Designing a minibinder against a Flavobacteriales RelE/ParE family toxin

The target was a RelE/ParE family toxin from a type II toxin-antitoxin system in Flavobacteriales. The site covered several of its strands, part of a helix near the N-terminus, and neighboring loops, including the C-terminal tail.

Target sequence: MKKYKIVITYLAKVDVKKARDYYKNISANLAKQFLERIKEAKIFITENPNANDIIYQDIRMHLLKQFPYHLHYFLDEERNQIVVIAIEFAKRENLDFSERK

Starting binder, 68 residues: MLTKEEKSNYPLARFAKLMAAAFPEAYKELGAVAYGRAFLYLLKSASRTGKDPDDITVEDFREYLKSQ

A model of the two together, with the target as the first chain:
């Protein structure tokens, strides 16, 4: 069984912190739940690296449970790593690009 | 507002906007599509050569653009 190690880039870590801080201002419990969903997503991606669709040139996108966020990552087969490059708030931004109005 | 090319390359333009903070002047100069293409190439090149993605530099962008 091939084991991948997950790597979070600096910019992706900043994205997580910004989202966590947003939810912490609403309630500590929401911030905790958000981090739990991130932890679960990392485990899922590590165990199922090819399950999510490629959206462009080997970049895959994983929808976070409960929260309107996407994790963007690619597989580094040379180093057996999953490289998370961004965590994006997706709800209104996805609609804005196609048929906004 | 998205340009026509950005609408045609929505996932790439979306990726470029997410990564714009890494090289903001390159993003502004190139626009989302060209920036996104360059950055994806450099990320994949780093993967193939064992380079840490966080070690990508503006000089890497310039070399890529010269080869285009």
């Amino acid at each position: 069984m091939k084991k991948y190690k997950i790597v979070i880039t600096y910019l992706a870590k900043v994205d997580v912190k910004k989202a966590r801080d947003y939810y912490k201002n609403i309630s500590a419990n929401l911030a905790k739940q958000f981090l739990e969903r991130i932890k679960e997503a990392k485990i899922f991606i590590t165990e199922n690296p090819n399950a999510n669709d490629i959206i462009y040139q080997d970049i895959r996108m994983h929808l976070l449970k409960q929260f309107p966020y996407h994790l963007h990552y690619f597989l580094d087969e040379e180093r057996n790593q999953i490289v998370v490059i961004a965590i994006e708030f997706a709800k209104r931004e996805n609609l804005d690009f196609s048929e906004r109005k | 507002m998205l340009t026509k090319e950005e609408k045609s390359n929505y996932p790439l333009a979306r990726f470029a906007k997410l990564m714009a903070a890494a090289f903001p002047e390159a993003y502004k100069e190139l626009g989302a599509v060209a920036y996104g293409r360059a950055f994806l190439y450099l990320l994949k090149s780093a993967s193939r050569t064992g380079k840490d993605p966080d070690d990508i530099t503006v000089e890497d962008f310039r070399e890529y653009l010269k080869s285009q």

Every structure here was computed, and each change in binding reflects how a model judged the predicted interface, with nothing measured. At each step a script edited the template, meaning the best design up to that point. Edits always refer to the binder, and target residues are marked as such.

1. M19→I/L40→H/R48→K was predicted to be harmful. These edits changed one residue in the binder's first helix and two in its third. Neither the variant nor the starting design could be placed reliably on the target, so the comparison was uncertain and had no contacts to explain it. The starting design remained the template.

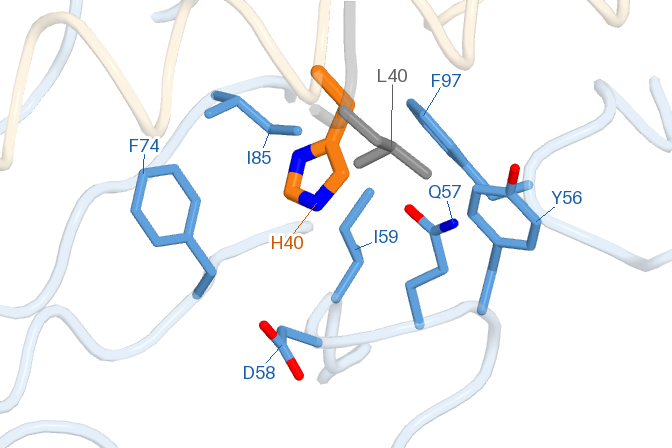
L40→H, with the old side chain in gray, the new one in orange, and target residues including Y56, Q57 and I59 in blue. Throughout, dashed lines are the polar contacts of just the one model drawn; the text goes by what most predictions agree on, which may be fewer bonds.

2. With P11→Y, the design was predicted to bind better. It now settled into a defined position, with the tyrosine in its first helix lying against target I55, Y56 and M61. An aromatic ring plausibly suited this largely hydrophobic patch, and removing proline may also have helped the helix. This became the template.

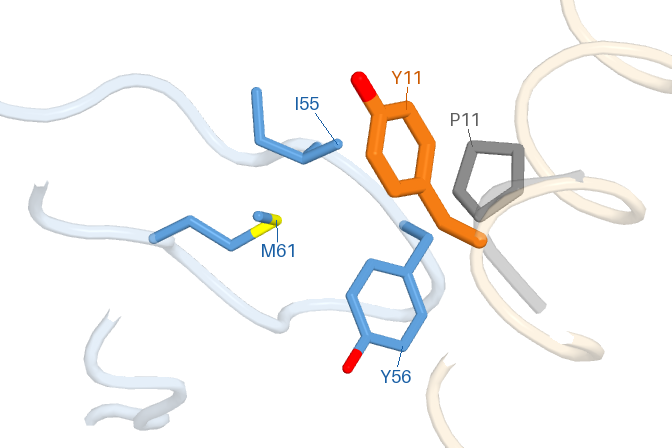
P11→Y beside target I55, Y56 and M61.

3. Y11→R was predicted to be very harmful. The packing against target I55, Y56 and M61 gave way to a complex with no dependable arrangement. A flexible, charged side chain was apparently a poor substitute for the ring, and Y11 stayed.

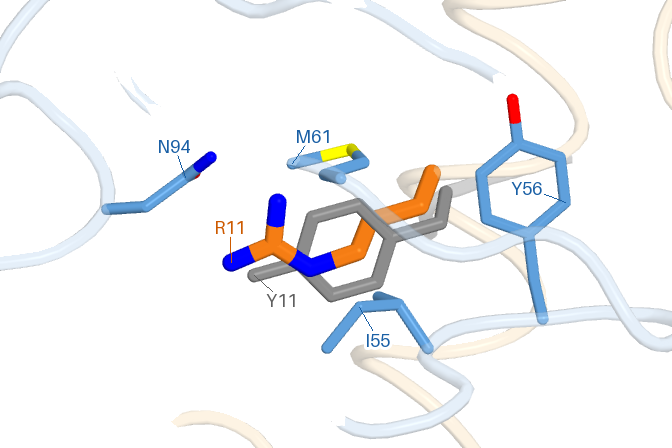
Y11→R with target I55, Y56, M61 and N94.

4. M19→R gave a design predicted to bind far better. Methionine, in the first helix, had simply rested against target L11. Arginine kept that contact, reached target A86, formed a salt bridge with target D15 and hydrogen-bonded to the backbone of target I85. Binder Y10 also gained packing against target F97. Arginine probably fitted because its hydrocarbon stem could cover the leucine while its charged tip served the polar partners. The edit was carried forward.

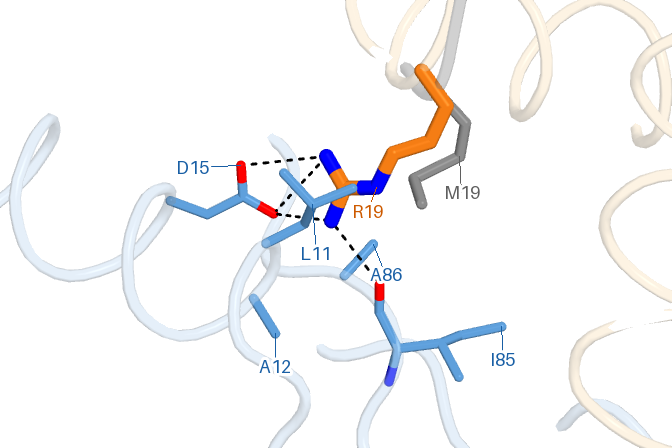
M19→R among target L11, D15, I85 and A86.

5. M1→Q/L12→I/T49→N was predicted to be helpful. In the first helix, I12 kept leucine's contact with target Y56 and added target Q57. Q1 brushed target D96 and S98, where methionine had made no lasting contact, and N49 grazed target R79 as threonine had. Binder Y10 gained packing against target L95 but lost a hydrogen bond to target N94, while binder R19 slipped off target A86. No single edit could be credited, and all three entered the template.

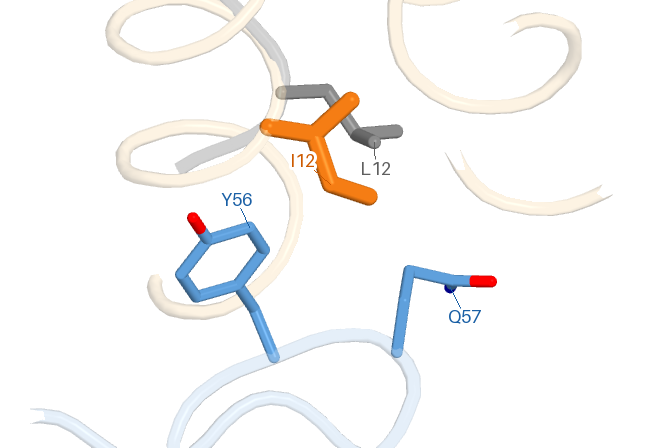
L12→I next to target Y56 and Q57.

6. The I12→L/R19→K/P53→K variant was predicted to bind much worse. K19 preserved the salt bridge and backbone hydrogen bond but lost target L11, and L12 lost target Q57. In a binder loop, K53 pressed against target T9 and V83, which proline had only skimmed. Among other shifts, binder F15 came away from target Y56. Poorer packing along the first helix may have contributed, though the edits could not be separated. None was kept.

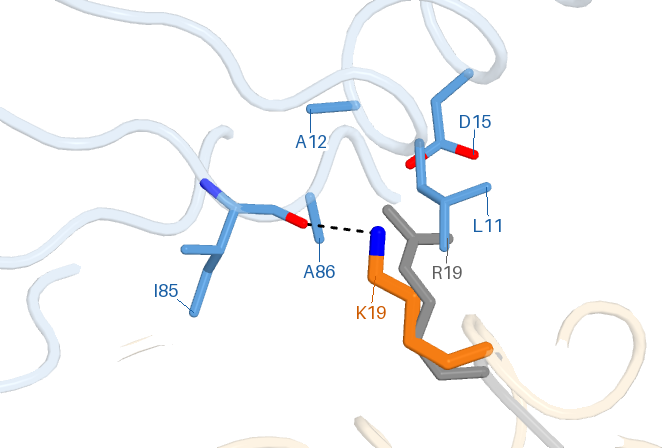
R19→K with target L11, D15 and I85.

7. L2→M was predicted to be harmless, with no clear benefit. Both side chains lay against target F97 from the binder's N-terminal loop, suggesting that one hydrophobic residue could stand in for the other. Binder P53 gained packing against target T9 without evident effect, and the template kept leucine.

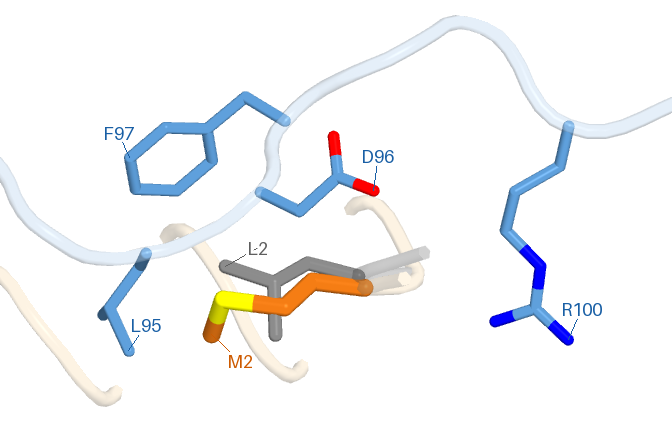
L2→M near target L95, D96, F97 and R100.

8. After Y10→F, the design was predicted to bind worse. This first-helix tyrosine had leaned on target L95 and F97, whereas phenylalanine found no stable partner. Binder L2 also lost target F97, and contacts around binder Y11 and I12 rearranged. The hydroxyl may have helped orient the ring toward the target's tail, although it had no steady hydrogen bond to the target in the template. Tyrosine was retained.

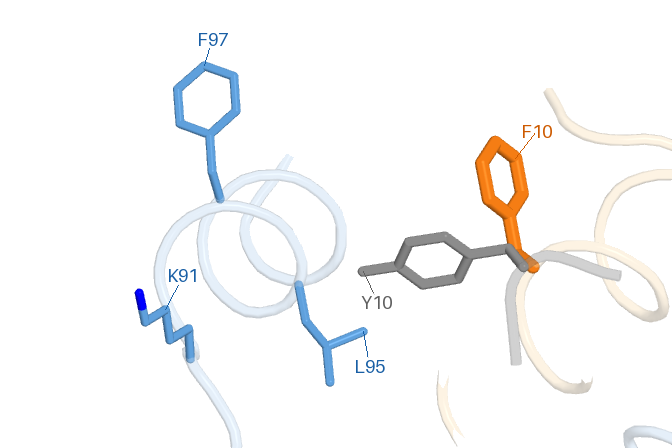
Binder Y10→F with target K91, L95 and F97.

9. P53→N was predicted to be harmful. Asparagine sat more firmly against target T9 than proline had, but its neighbor, binder D54, lost its own packing there. Proline's rigidity may have held the loop in a shape that suited D54. The edit was dropped.

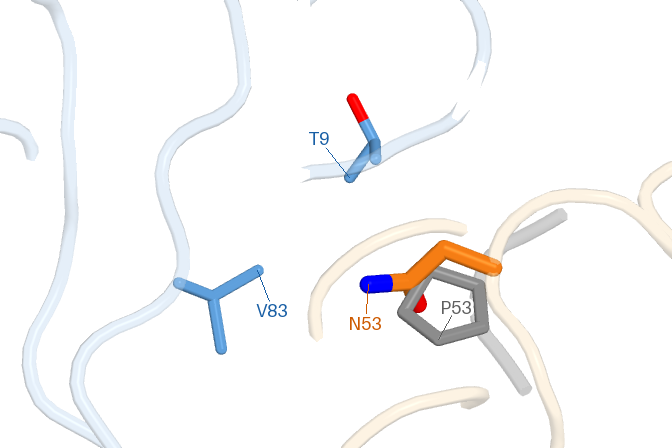
P53→N beside target T9 and V83.

10. L2→I left predicted binding about the same. The branched side chain met target F97 as leucine had, and binder P53 again moved against target T9. This contact seemed undemanding about side-chain shape, and the template did not change.

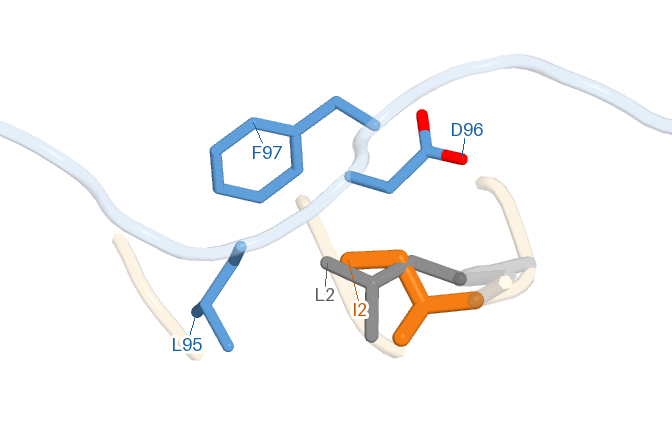
L2→I alongside target L95, D96 and F97.

11. L43→Q was predicted to be strongly harmful. Both residues reached target I85 from the third helix, but glutamine brought a polar amide to a hydrophobic strand residue, probably an unfavorable place to shed water. Despite a new hydrogen bond from binder D54 to target T9, packing was lost between that pair, between binder S47 and target F74, and between binder Y10 and target F97. Leucine stayed.

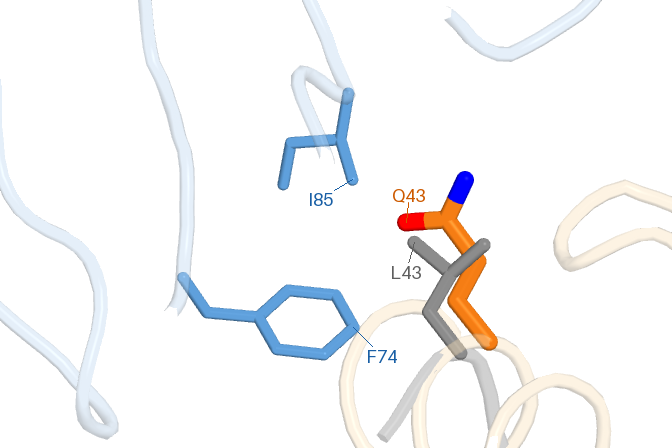
L43→Q with target F74 and I85.

12. R19→Q/N49→F/D54→G produced a design predicted to bind far worse. Q19 still touched target L11 but lacked the salt bridge to target D15 and the hydrogen bond to target I85. D54 had nestled against target T9 and Y10 and bonded to the latter's backbone, whereas glycine only grazed that stretch. F49 made no persistent contact. Losing polar anchors was a likely cause, though the cost of each edit remained unknown. All three were discarded.

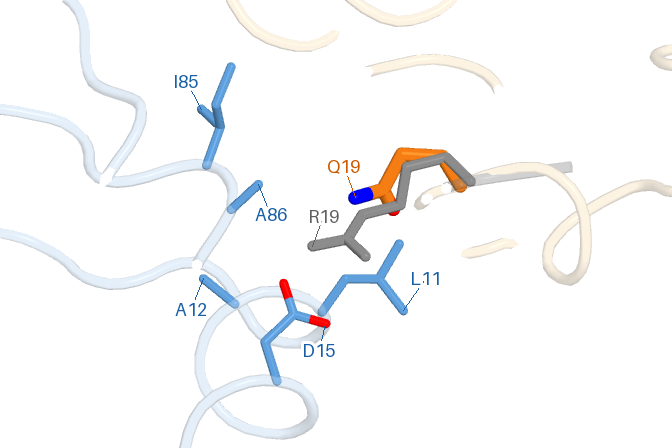
R19→Q near target L11, D15 and I85.

13. G50→W was predicted to be very harmful too. Tryptophan lay against target R79, which the loop glycine had hardly reached. Farther away, however, binder Y10, Y11 and I12 lost their contacts with target L95, M61 and Q57, respectively, although Y11 found other partners. A bulky residue may have distorted a turn that relied on glycine's flexibility and shifted the binder. The template kept glycine.

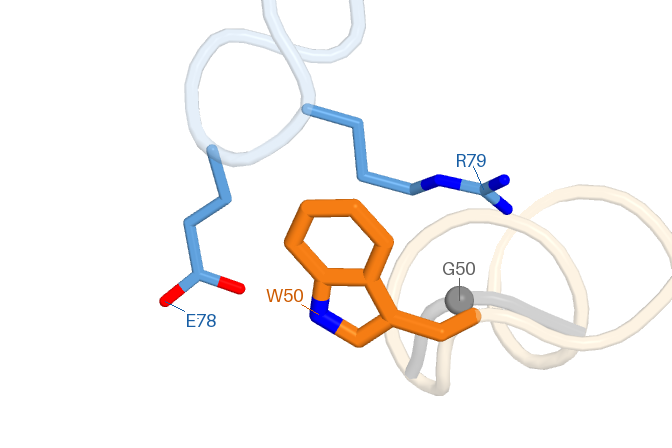
G50→W beside target E78 and R79.

14. L2→W was predicted to be harmless but no improvement. Even this large ring just took over leucine's contact with target F97, with binder P53 once more settling against target T9. Extra hydrophobic bulk apparently added little here, so L2 remained.

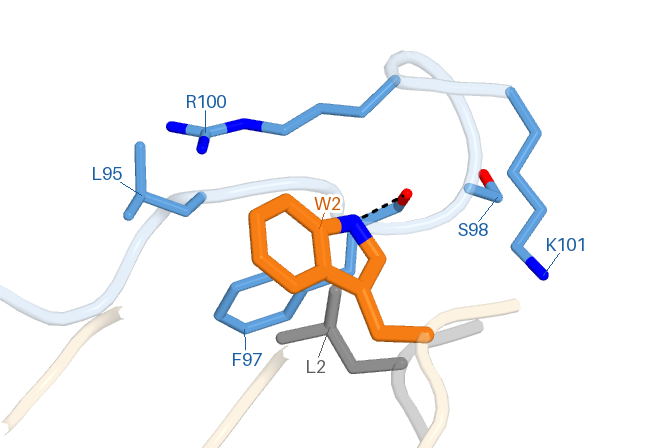
L2→W with target L95, F97, S98, R100 and K101.

15. With R19→Y, the binder was predicted to bind much worse. Tyrosine covered target L11 and A86 and kept the bond to the backbone of target I85, but offered target D15 a neutral hydrogen bond in place of the salt bridge. Binder Y10 and D54 also lost packing against target L95 and T9, respectively. The missing charge and the stiffer shape could both have mattered. Arginine was retained.

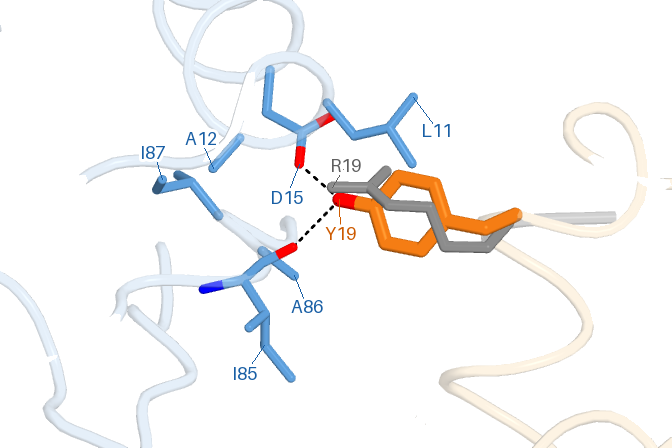
R19→Y among target L11, D15, I85 and A86.

16. K44→Y was predicted to be highly harmful. From the third helix, lysine had paired with target D58, hydrogen-bonded to the backbone of target Q57 and rested on target F74. Tyrosine lay against target D58, I59 and F74 but made neither polar interaction, and several first-helix contacts shifted. Packing apparently could not replace a positive charge beside this acidic loop residue, and the edit was rejected.

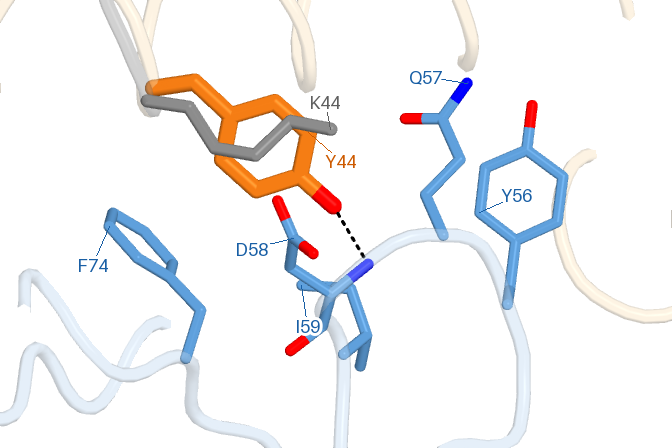
K44→Y with target Q57, D58, I59 and F74.

17. The Y11→E/I12→L/A21→D design was predicted to bind worse. E11 still touched target I55 and Y56, but lost target M61 and put a negative charge near target E88. This time L12 kept both target Y56 and Q57, while position 21 had no regular partner before or after. Binder L2 and Y10 both lost target F97. Charge repulsion was a plausible contributor, though it was not tested alone. The template stood.

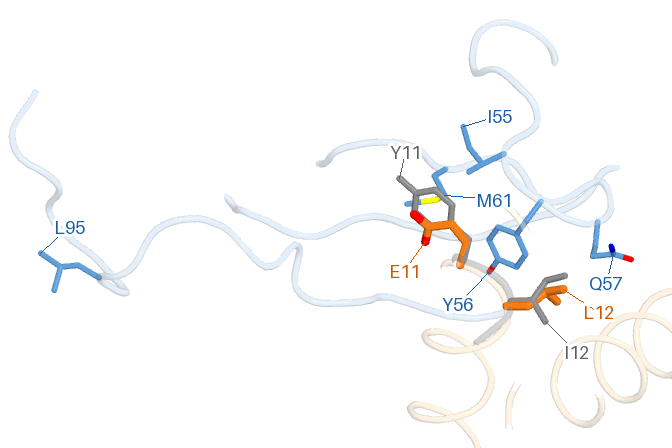
Y11→E/I12→L near target I55, Y56, Q57 and M61.

18. S8→V was predicted to be harmful. Serine, in the first helix, had made only glancing contact with target I55, Y56 and Q57, whereas valine sat against target Y56. The contacts did not explain the decline, and serine stayed.

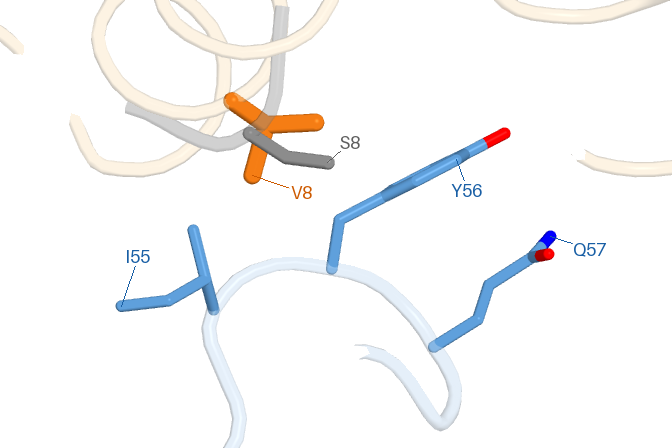
S8→V beside target I55, Y56 and Q57.

The best design overall was the template from step 5, carrying M1→Q/P11→Y/L12→I/M19→R/T49→N. It was predicted to bind far better than the starting design, and its interface was modelled with confidence.

Final binder: QLTKEEKSNYYIARFAKLRAAAFPEAYKELGAVAYGRAFLYLLKSASRNGKDPDDITVEDFREYLKSQ

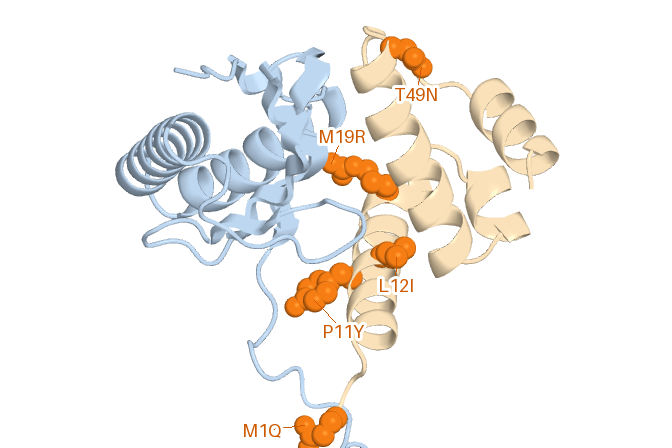
The whole final complex, with the target in pale blue, the binder in pale orange and the side chains that differ from the start as orange spheres.

For this target, the predictions favored hydrophobic packing bordered by well-placed positive charges. On the binder's first helix, that meant tyrosine at 11 against target I55, Y56 and M61, and tyrosine at 10 against target L95 and F97. Position 19 favored arginine, the only residue tried that both covered target L11 and formed a salt bridge with target D15. On the third helix, the predictions favored leucine at 43 against target I85 and lysine at 44 beside target D58.

Other modelled contacts were never tested in isolation. Binder I12, F15 and L40 gathered around target Y56, binder R14 formed a salt bridge with target E88 while binder L18 lay against it, and binder S47 and D54 hydrogen-bonded to target D76 and the backbone of target Y10, respectively.

In the binder's loops, the predictions favored keeping G50 and P53, while position 2 accepted every hydrophobic residue tried. They argued against a charge at 11, a polar side chain at 43, phenylalanine at 10, valine at 8, and trading the positive charge at 19 or 44 for an aromatic ring. Closer packing by one side chain was often predicted to be harmful when established contacts were lost along with it.